Designing a nanobody against a DUF4402 domain protein

The site on this DUF4402 domain-containing protein from Candidatus Aminicenantes is chemically mixed. Its strands and loops place nonpolar side chains among hydroxyls, an amide and acidic groups, so a binder has to cover greasy patches without stranding the polar groups beside them. All structures and effects on binding here come from computation, and none from experiment.

Target sequence: MIRLFWLWSSILITSSLMLTAGGTPQHWSITISVYPTAITFPPADPDLEPVVAANSSVRVQITTSPPNRRWELLIRAEGNLVSAGGQVISISNISWTAAPQPPFRDGVLAAGQNLVLATGGRGKLTGEVFFSFQNSWSYVAGEYTQIITFTASLL

Starting nanobody (VHH): QVQLVESGGGSVQAGGSLRLSCAASGNTYSVKVMGWFRQGPGKEREGVASIYLIANKGYYTDSVKGRFTISQDNAKNTIYLQMNSLKPEDTAMYFCAGKVLTGGNFFDPGKYDYWGRGTQVTVSS

In silico complex, binder last:
């Protein structure tokens, strides 16, 4: 018996900045760069590949001015994976690993929750985030999507 | 580099239990999947159980499912293999292995980057 499983998962990646209003001097700044802005998890046989790596790592760069300001980088899934047909896969089946550690840390996504990806106090930092999807025969075939938001803020 | 050290092997009668341990040291954050493999006399090395560490999710071959349990103690960088209802065919050298990449077959020894020296398990009838 041949079992065929065709499931595509796509993640759209956005970034945002959070600055404390009224409490941040005008000359303080933080920027974030995230590339690429979309990743996919290709179809795979759950028996052979129970965890599927994304097609690309995600590079994250943070720059602060002045360079000695402490900062926090958060990661948030905007919801669960959803197909056009309305099927849902819990976003907790997507995990990430990141380097370097410190200051990055590994984690598991949770819908609507800001999770700490990294904290630092040096001006420029480049990191690499590797996403993985826990595959299963229990999922209905289709194309599933969600948005992940990276948020950088001065502390 | 990562070093893996197995312990807990020994001799036991059929129906008995053993618990294997594998302590990891070095650059352990680089290891994302850990697994147990075994090699019996005159046989090829085969997968037994694997754990996807960040998700704390265990995977098992059919021959051990329901009898063996893989688990971890993240604070000690250690994984365990609880082996219950042991059979003579479980007799083998058991190896701990670490895998840097999350993709690919968890029971393919060619996908694993780090290996321990092994611990002997002998099950007598």

Numbering runs sequentially along each chain rather than following an antibody scheme. At the start, the binder's CDR1 sets Y29 against target Q101, while K32 rests on target T97 and forms a salt bridge with target D106. CDR2 lies over strand and loop residues, and CDR3 reaches target L48 to V51 and S132. Each mutant carries one binder edit and is compared with the baseline, the best design so far.

Mutant 1. With G103D in CDR3, the binder is expected to bind far less tightly. G103 only grazes target E49, V51 and A53, and the aspartate mutant cannot be placed reliably. There may be little room for a side chain here, and charge repulsion from E49 could add to the problem.

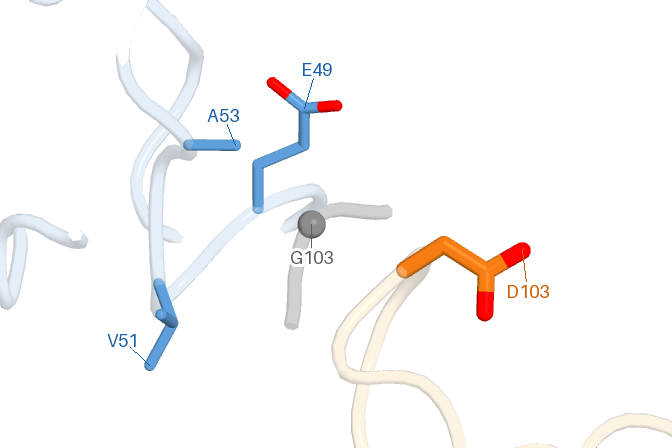
G103D near target E49, V51 and A53, with the old side chain gray, the new one orange and target residues blue. The close-ups each come from a single predicted structure, whose polar contacts are dashed; the description keeps to bonds found in a majority of the models.

Mutant 2. Predicted affinity after N105S in CDR3 stands about level with the baseline. The asparagine leans on target L48, whereas the serine makes a main-chain hydrogen bond with it. The two contacts seem to be an even trade, and N105 stays.

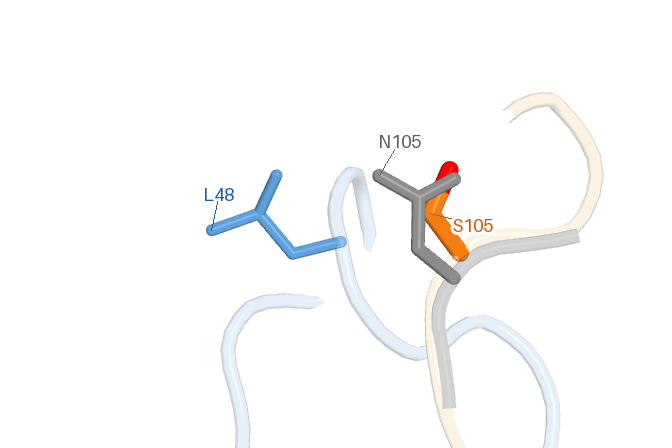
N105S beside target L48.

Mutant 3. Within CDR2, the N56D edit does not appreciably alter modelled affinity. Neither residue holds a lasting contact with the target, which probably explains why the added charge is tolerated. The baseline is unchanged.

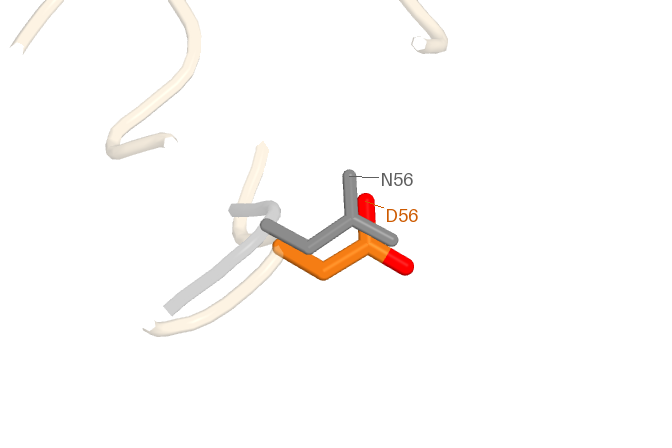
N56D, with no target residue close enough to draw.

Mutant 4. The computed outcome for Y52Q in CDR2 is a large loss. The tyrosine lies against target V51, S95 and Q134 and hydrogen-bonds to S95. With glutamine, no dependable binding arrangement emerges. Glutamine can form hydrogen bonds too, but it lacks the broad, rigid face that spans these residues.

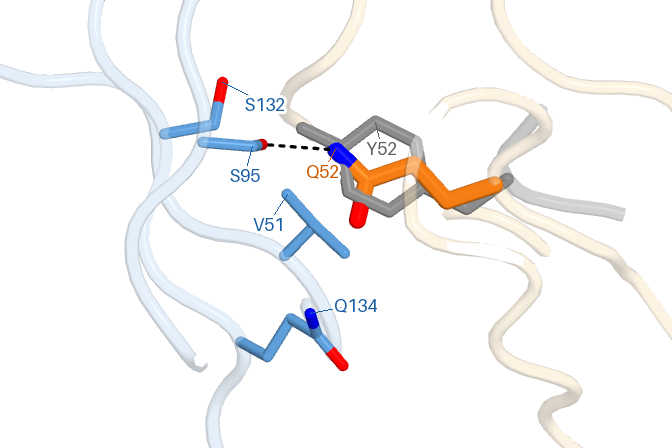
Y52Q among target V51, S95, S132 and Q134.

Mutant 5. The prediction is that Y29W in CDR1 leaves binding essentially unchanged. The tyrosine's contact with target Q101 disappears, and the larger tryptophan finds no stable replacement. That contact appears to contribute little. Y29 is retained.

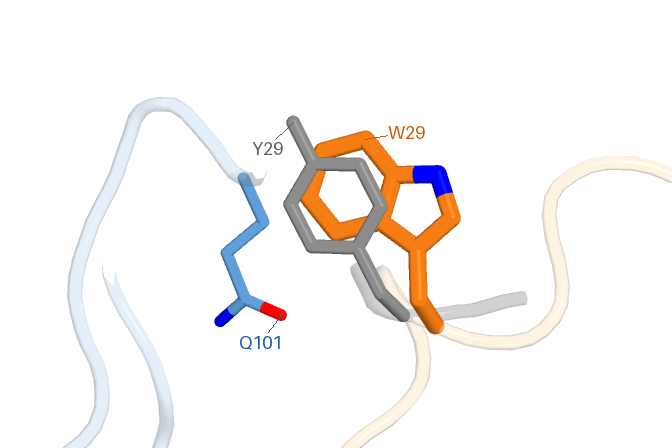
Y29W near target Q101.

Mutant 6. With Y52F, the binder is expected to bind about as tightly as before. Phenylalanine gives up the hydrogen bond to target S95 but still covers V51, S95 and Q134. Together with Y52Q, this suggests that the ring matters much more than its hydroxyl. The baseline keeps tyrosine.

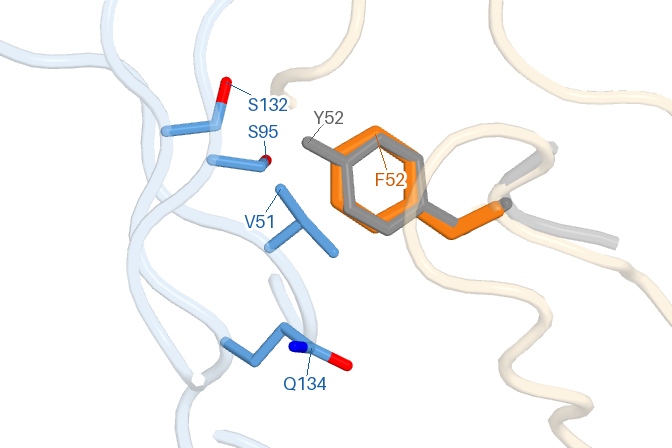
Y52F among target V51, S95, S132 and Q134.

Mutant 7. Predicted affinity after I54D in CDR2 falls far below the baseline. Isoleucine nestles against the target loop at D106 and G107, while the mutant has no well-defined position on the target. The edit removes nonpolar surface and puts one acid near another, and either could be costly.

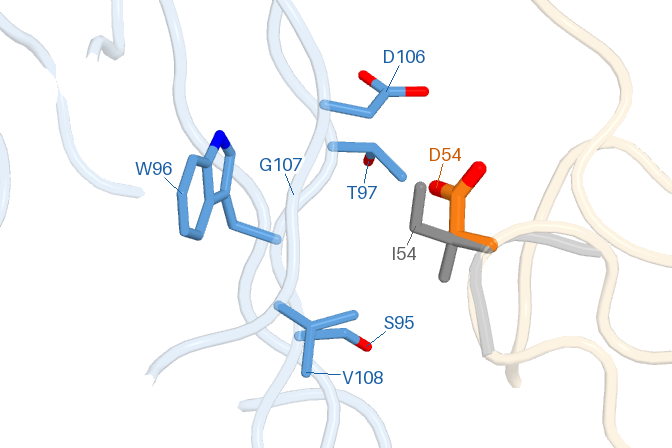
I54D laid onto the earlier design's pose, near target T97, D106 and G107.

Mutant 8. Within CDR3, the F106Y edit increases modelled affinity. Both rings sit against target P50 and V51, a nonpolar pair well suited to an aromatic face. The added hydroxyl has no evident partner, and binder G104 loses a backbone hydrogen bond to target E49, so the contacts do not explain the gain. This mutant becomes the baseline.

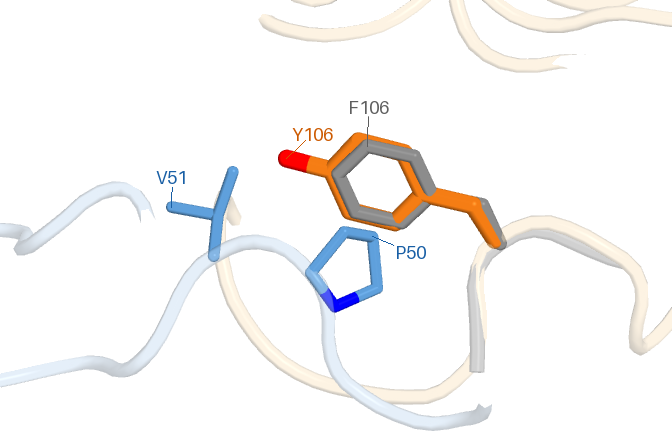
F106Y against target P50 and V51.

Mutant 9. The computed outcome for T102A in CDR3 is a loss. Threonine hydrogen-bonds to target S132, whereas alanine has no hydroxyl and only brushes V51, T97 and S132. A new main-chain hydrogen bond between binder G104 and target V51 apparently fails to compensate, so T102 stays.

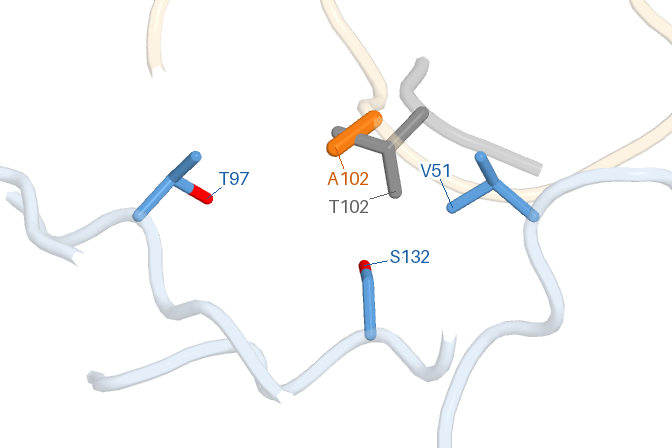
T102A near target V51, T97 and S132.

Mutant 10. The prediction is that N105S, now made alongside Y106, leaves binding much as it was. Here asparagine makes only glancing contact with target L48 and E49, and serine only with L48. The side-chain amide seems dispensable in both backgrounds, and the edit is not adopted.

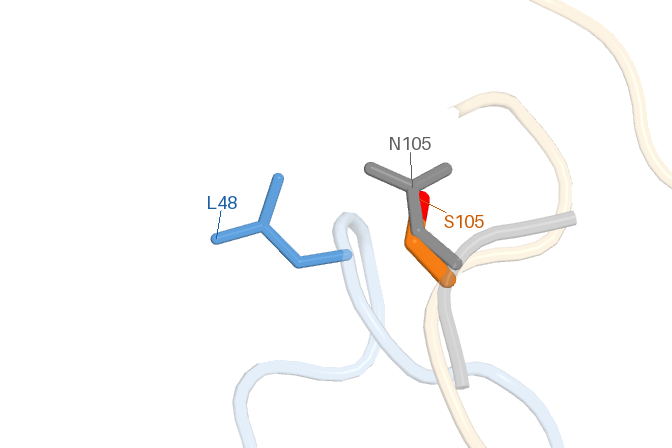
N105S near target L48, in the binder carrying Y106.

Mutant 11. With K57S in CDR2, the binder is expected to bind more tightly. The long, flexible lysine hardly engages target Q134, while the short serine hydrogen-bonds to it. Binder Y59 also gains a hydrogen bond to Q134, and binder Y106 gains a main-chain one with target L48. The smaller residue may let the whole interface settle more closely. K57S joins F106Y in the baseline.

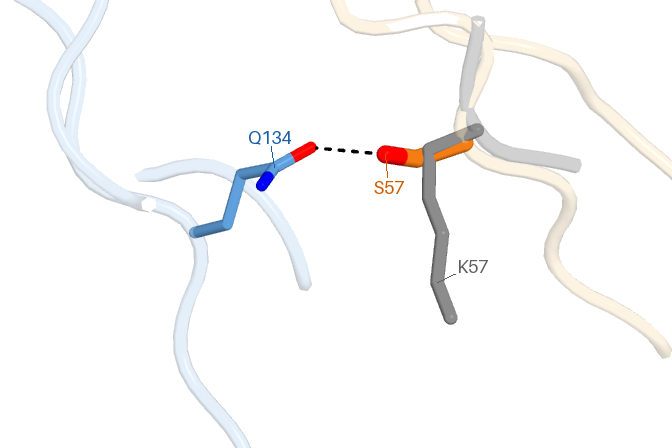
K57S beside target Q134.

Mutant 12. Predicted affinity after A55R in CDR2 stands below the baseline. Alanine just skims target V108 and Q134. Arginine lies along target S95 and Q134 and hydrogen-bonds to Q134 and the backbone of S92, but binder Y52 loses its contact with Q134. The extra bonds may not repay the cost of disturbing that ring and pinning down a long, charged side chain. A55 stays.

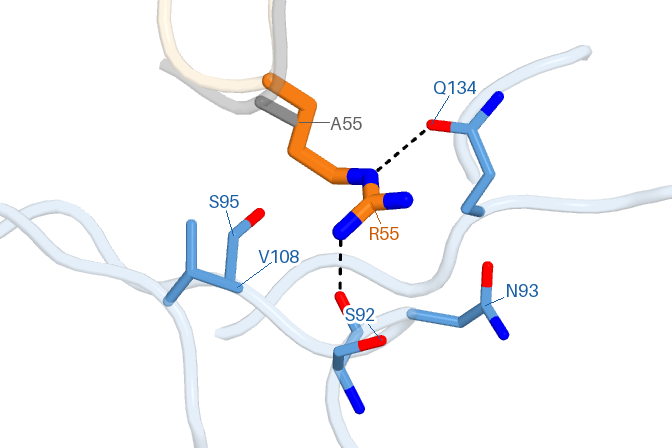
A55R among target S92, S95, V108 and Q134.

Mutant 13. Within CDR1, the S30R edit makes no real difference to modelled affinity. Neither side chain engages the target consistently, so the new charge has no stable partner. Binder I54 picks up contact with target G107 without apparent benefit, and serine is kept.

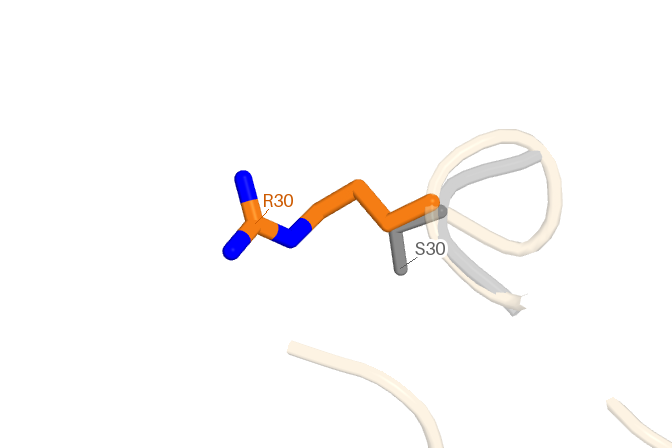
S30R, with no target residue within drawing range.

Mutant 14. The computed outcome for I54K is a large loss. Isoleucine rests against target D106, and although lysine might in principle pair with that acid, the mutant yields no trustworthy complex. Both charges fare badly here, which points to a need for compact nonpolar packing. Binder K32 also already supplies a partner for D106.

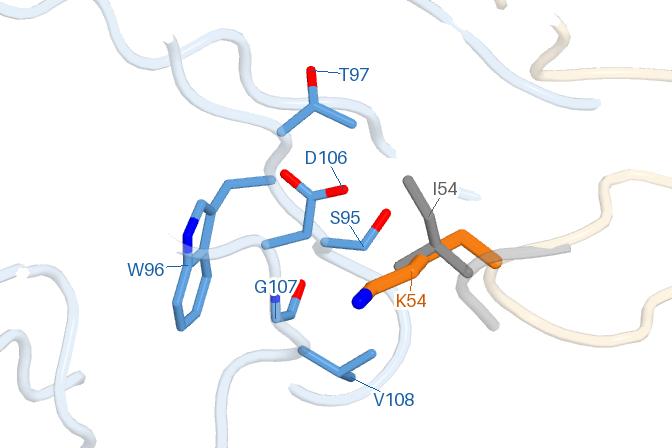
I54K near target T97, D106, G107 and V108.

Mutant 15. The prediction is that G103L greatly weakens binding. Glycine passes lightly over target V51 and A53, and with leucine the binder's placement becomes uncertain. Leucine is uncharged and would seem to suit those neighbours, so charge cannot be the whole explanation for G103D. Limited space, or a backbone shape that favors glycine, fits both results.

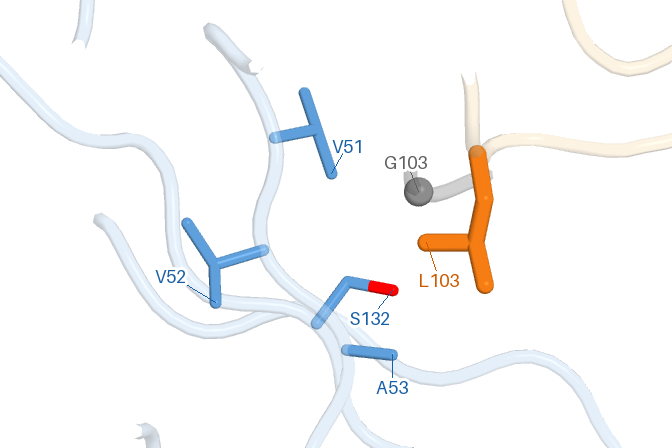
G103L near target V51, V52, A53 and S132.

Mutant 16. With Y106F, which restores the starting residue, the binder is expected to bind far less tightly. The ring still covers target P50 and V51, but the main-chain hydrogen bond with target L48 is gone, and added contact between binder I54 and target G107 does not offset the change. Phenylalanine has the same backbone atoms, so the hydroxyl may act indirectly by positioning the loop. Y106 remains.

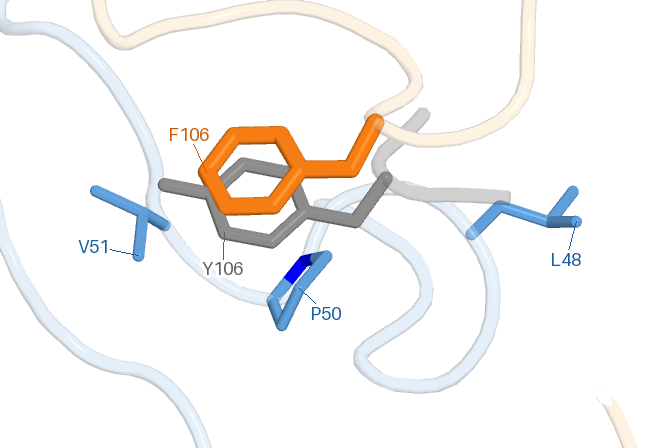
Y106F beside target L48, P50 and V51.

Mutant 17. Predicted affinity after N105P stands above the baseline. Asparagine lies against target L48, while proline shifts the contact to E49, and binder I54 gains contact with target G107. That last change also accompanies S30R and Y106F, so it is unlikely to be the cause. Proline restricts the backbone in a way that asparagine and serine do not, and may hold CDR3 in its bound shape. The edit is kept.

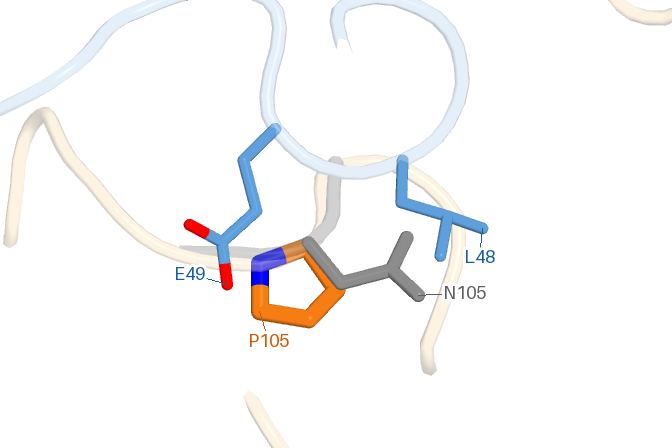
N105P beside target L48 and E49.

The best design combines K57S, N105P and F106Y. Its predicted binding is far stronger than that of the starting nanobody, and its interface is modelled with confidence.

Final sequence: QVQLVESGGGSVQAGGSLRLSCAASGNTYSVKVMGWFRQGPGKEREGVASIYLIANSGYYTDSVKGRFTISQDNAKNTIYLQMNSLKPEDTAMYFCAGKVLTGGPYFDPGKYDYWGRGTQVTVSS

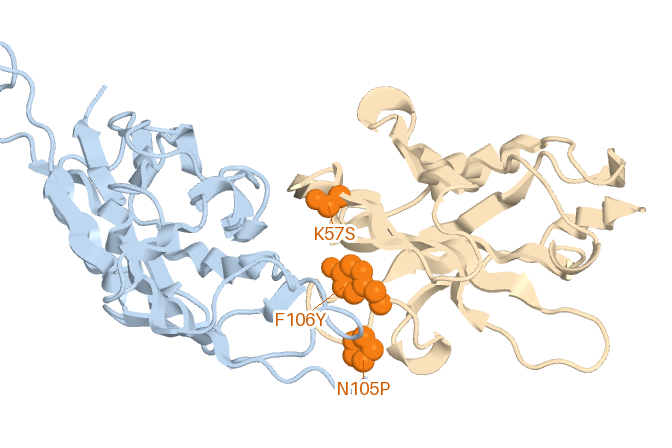
The final complex, with the target pale blue, the binder pale orange and side chains that differ from the start as orange spheres.

For this target, the predictions favor two aromatic anchors on the binder. Position 52 takes tyrosine or phenylalanine across target V51, S95 and Q134, while position 106 does better with tyrosine over target P50 and V51. Nonpolar isoleucine suits position 54, against target D106 and G107.

Around these, small hydroxyl side chains are favored where they reach a partner: binder S57 to target Q134 and binder T102 to target S132. CDR3 does best with glycine at 103 and proline at 105. Binder K32, paired with target D106, and binder Y59, on target P50, V51 and Q134, remain in the interface, though no mutant tests them.

The predictions argue against losing the ring at 52 or the hydroxyls at 102 and 106, placing either charge at 54, adding bulk at 103, or fitting arginine into 55. The edits tried at binder positions 29, 30 and 56 offer little either way.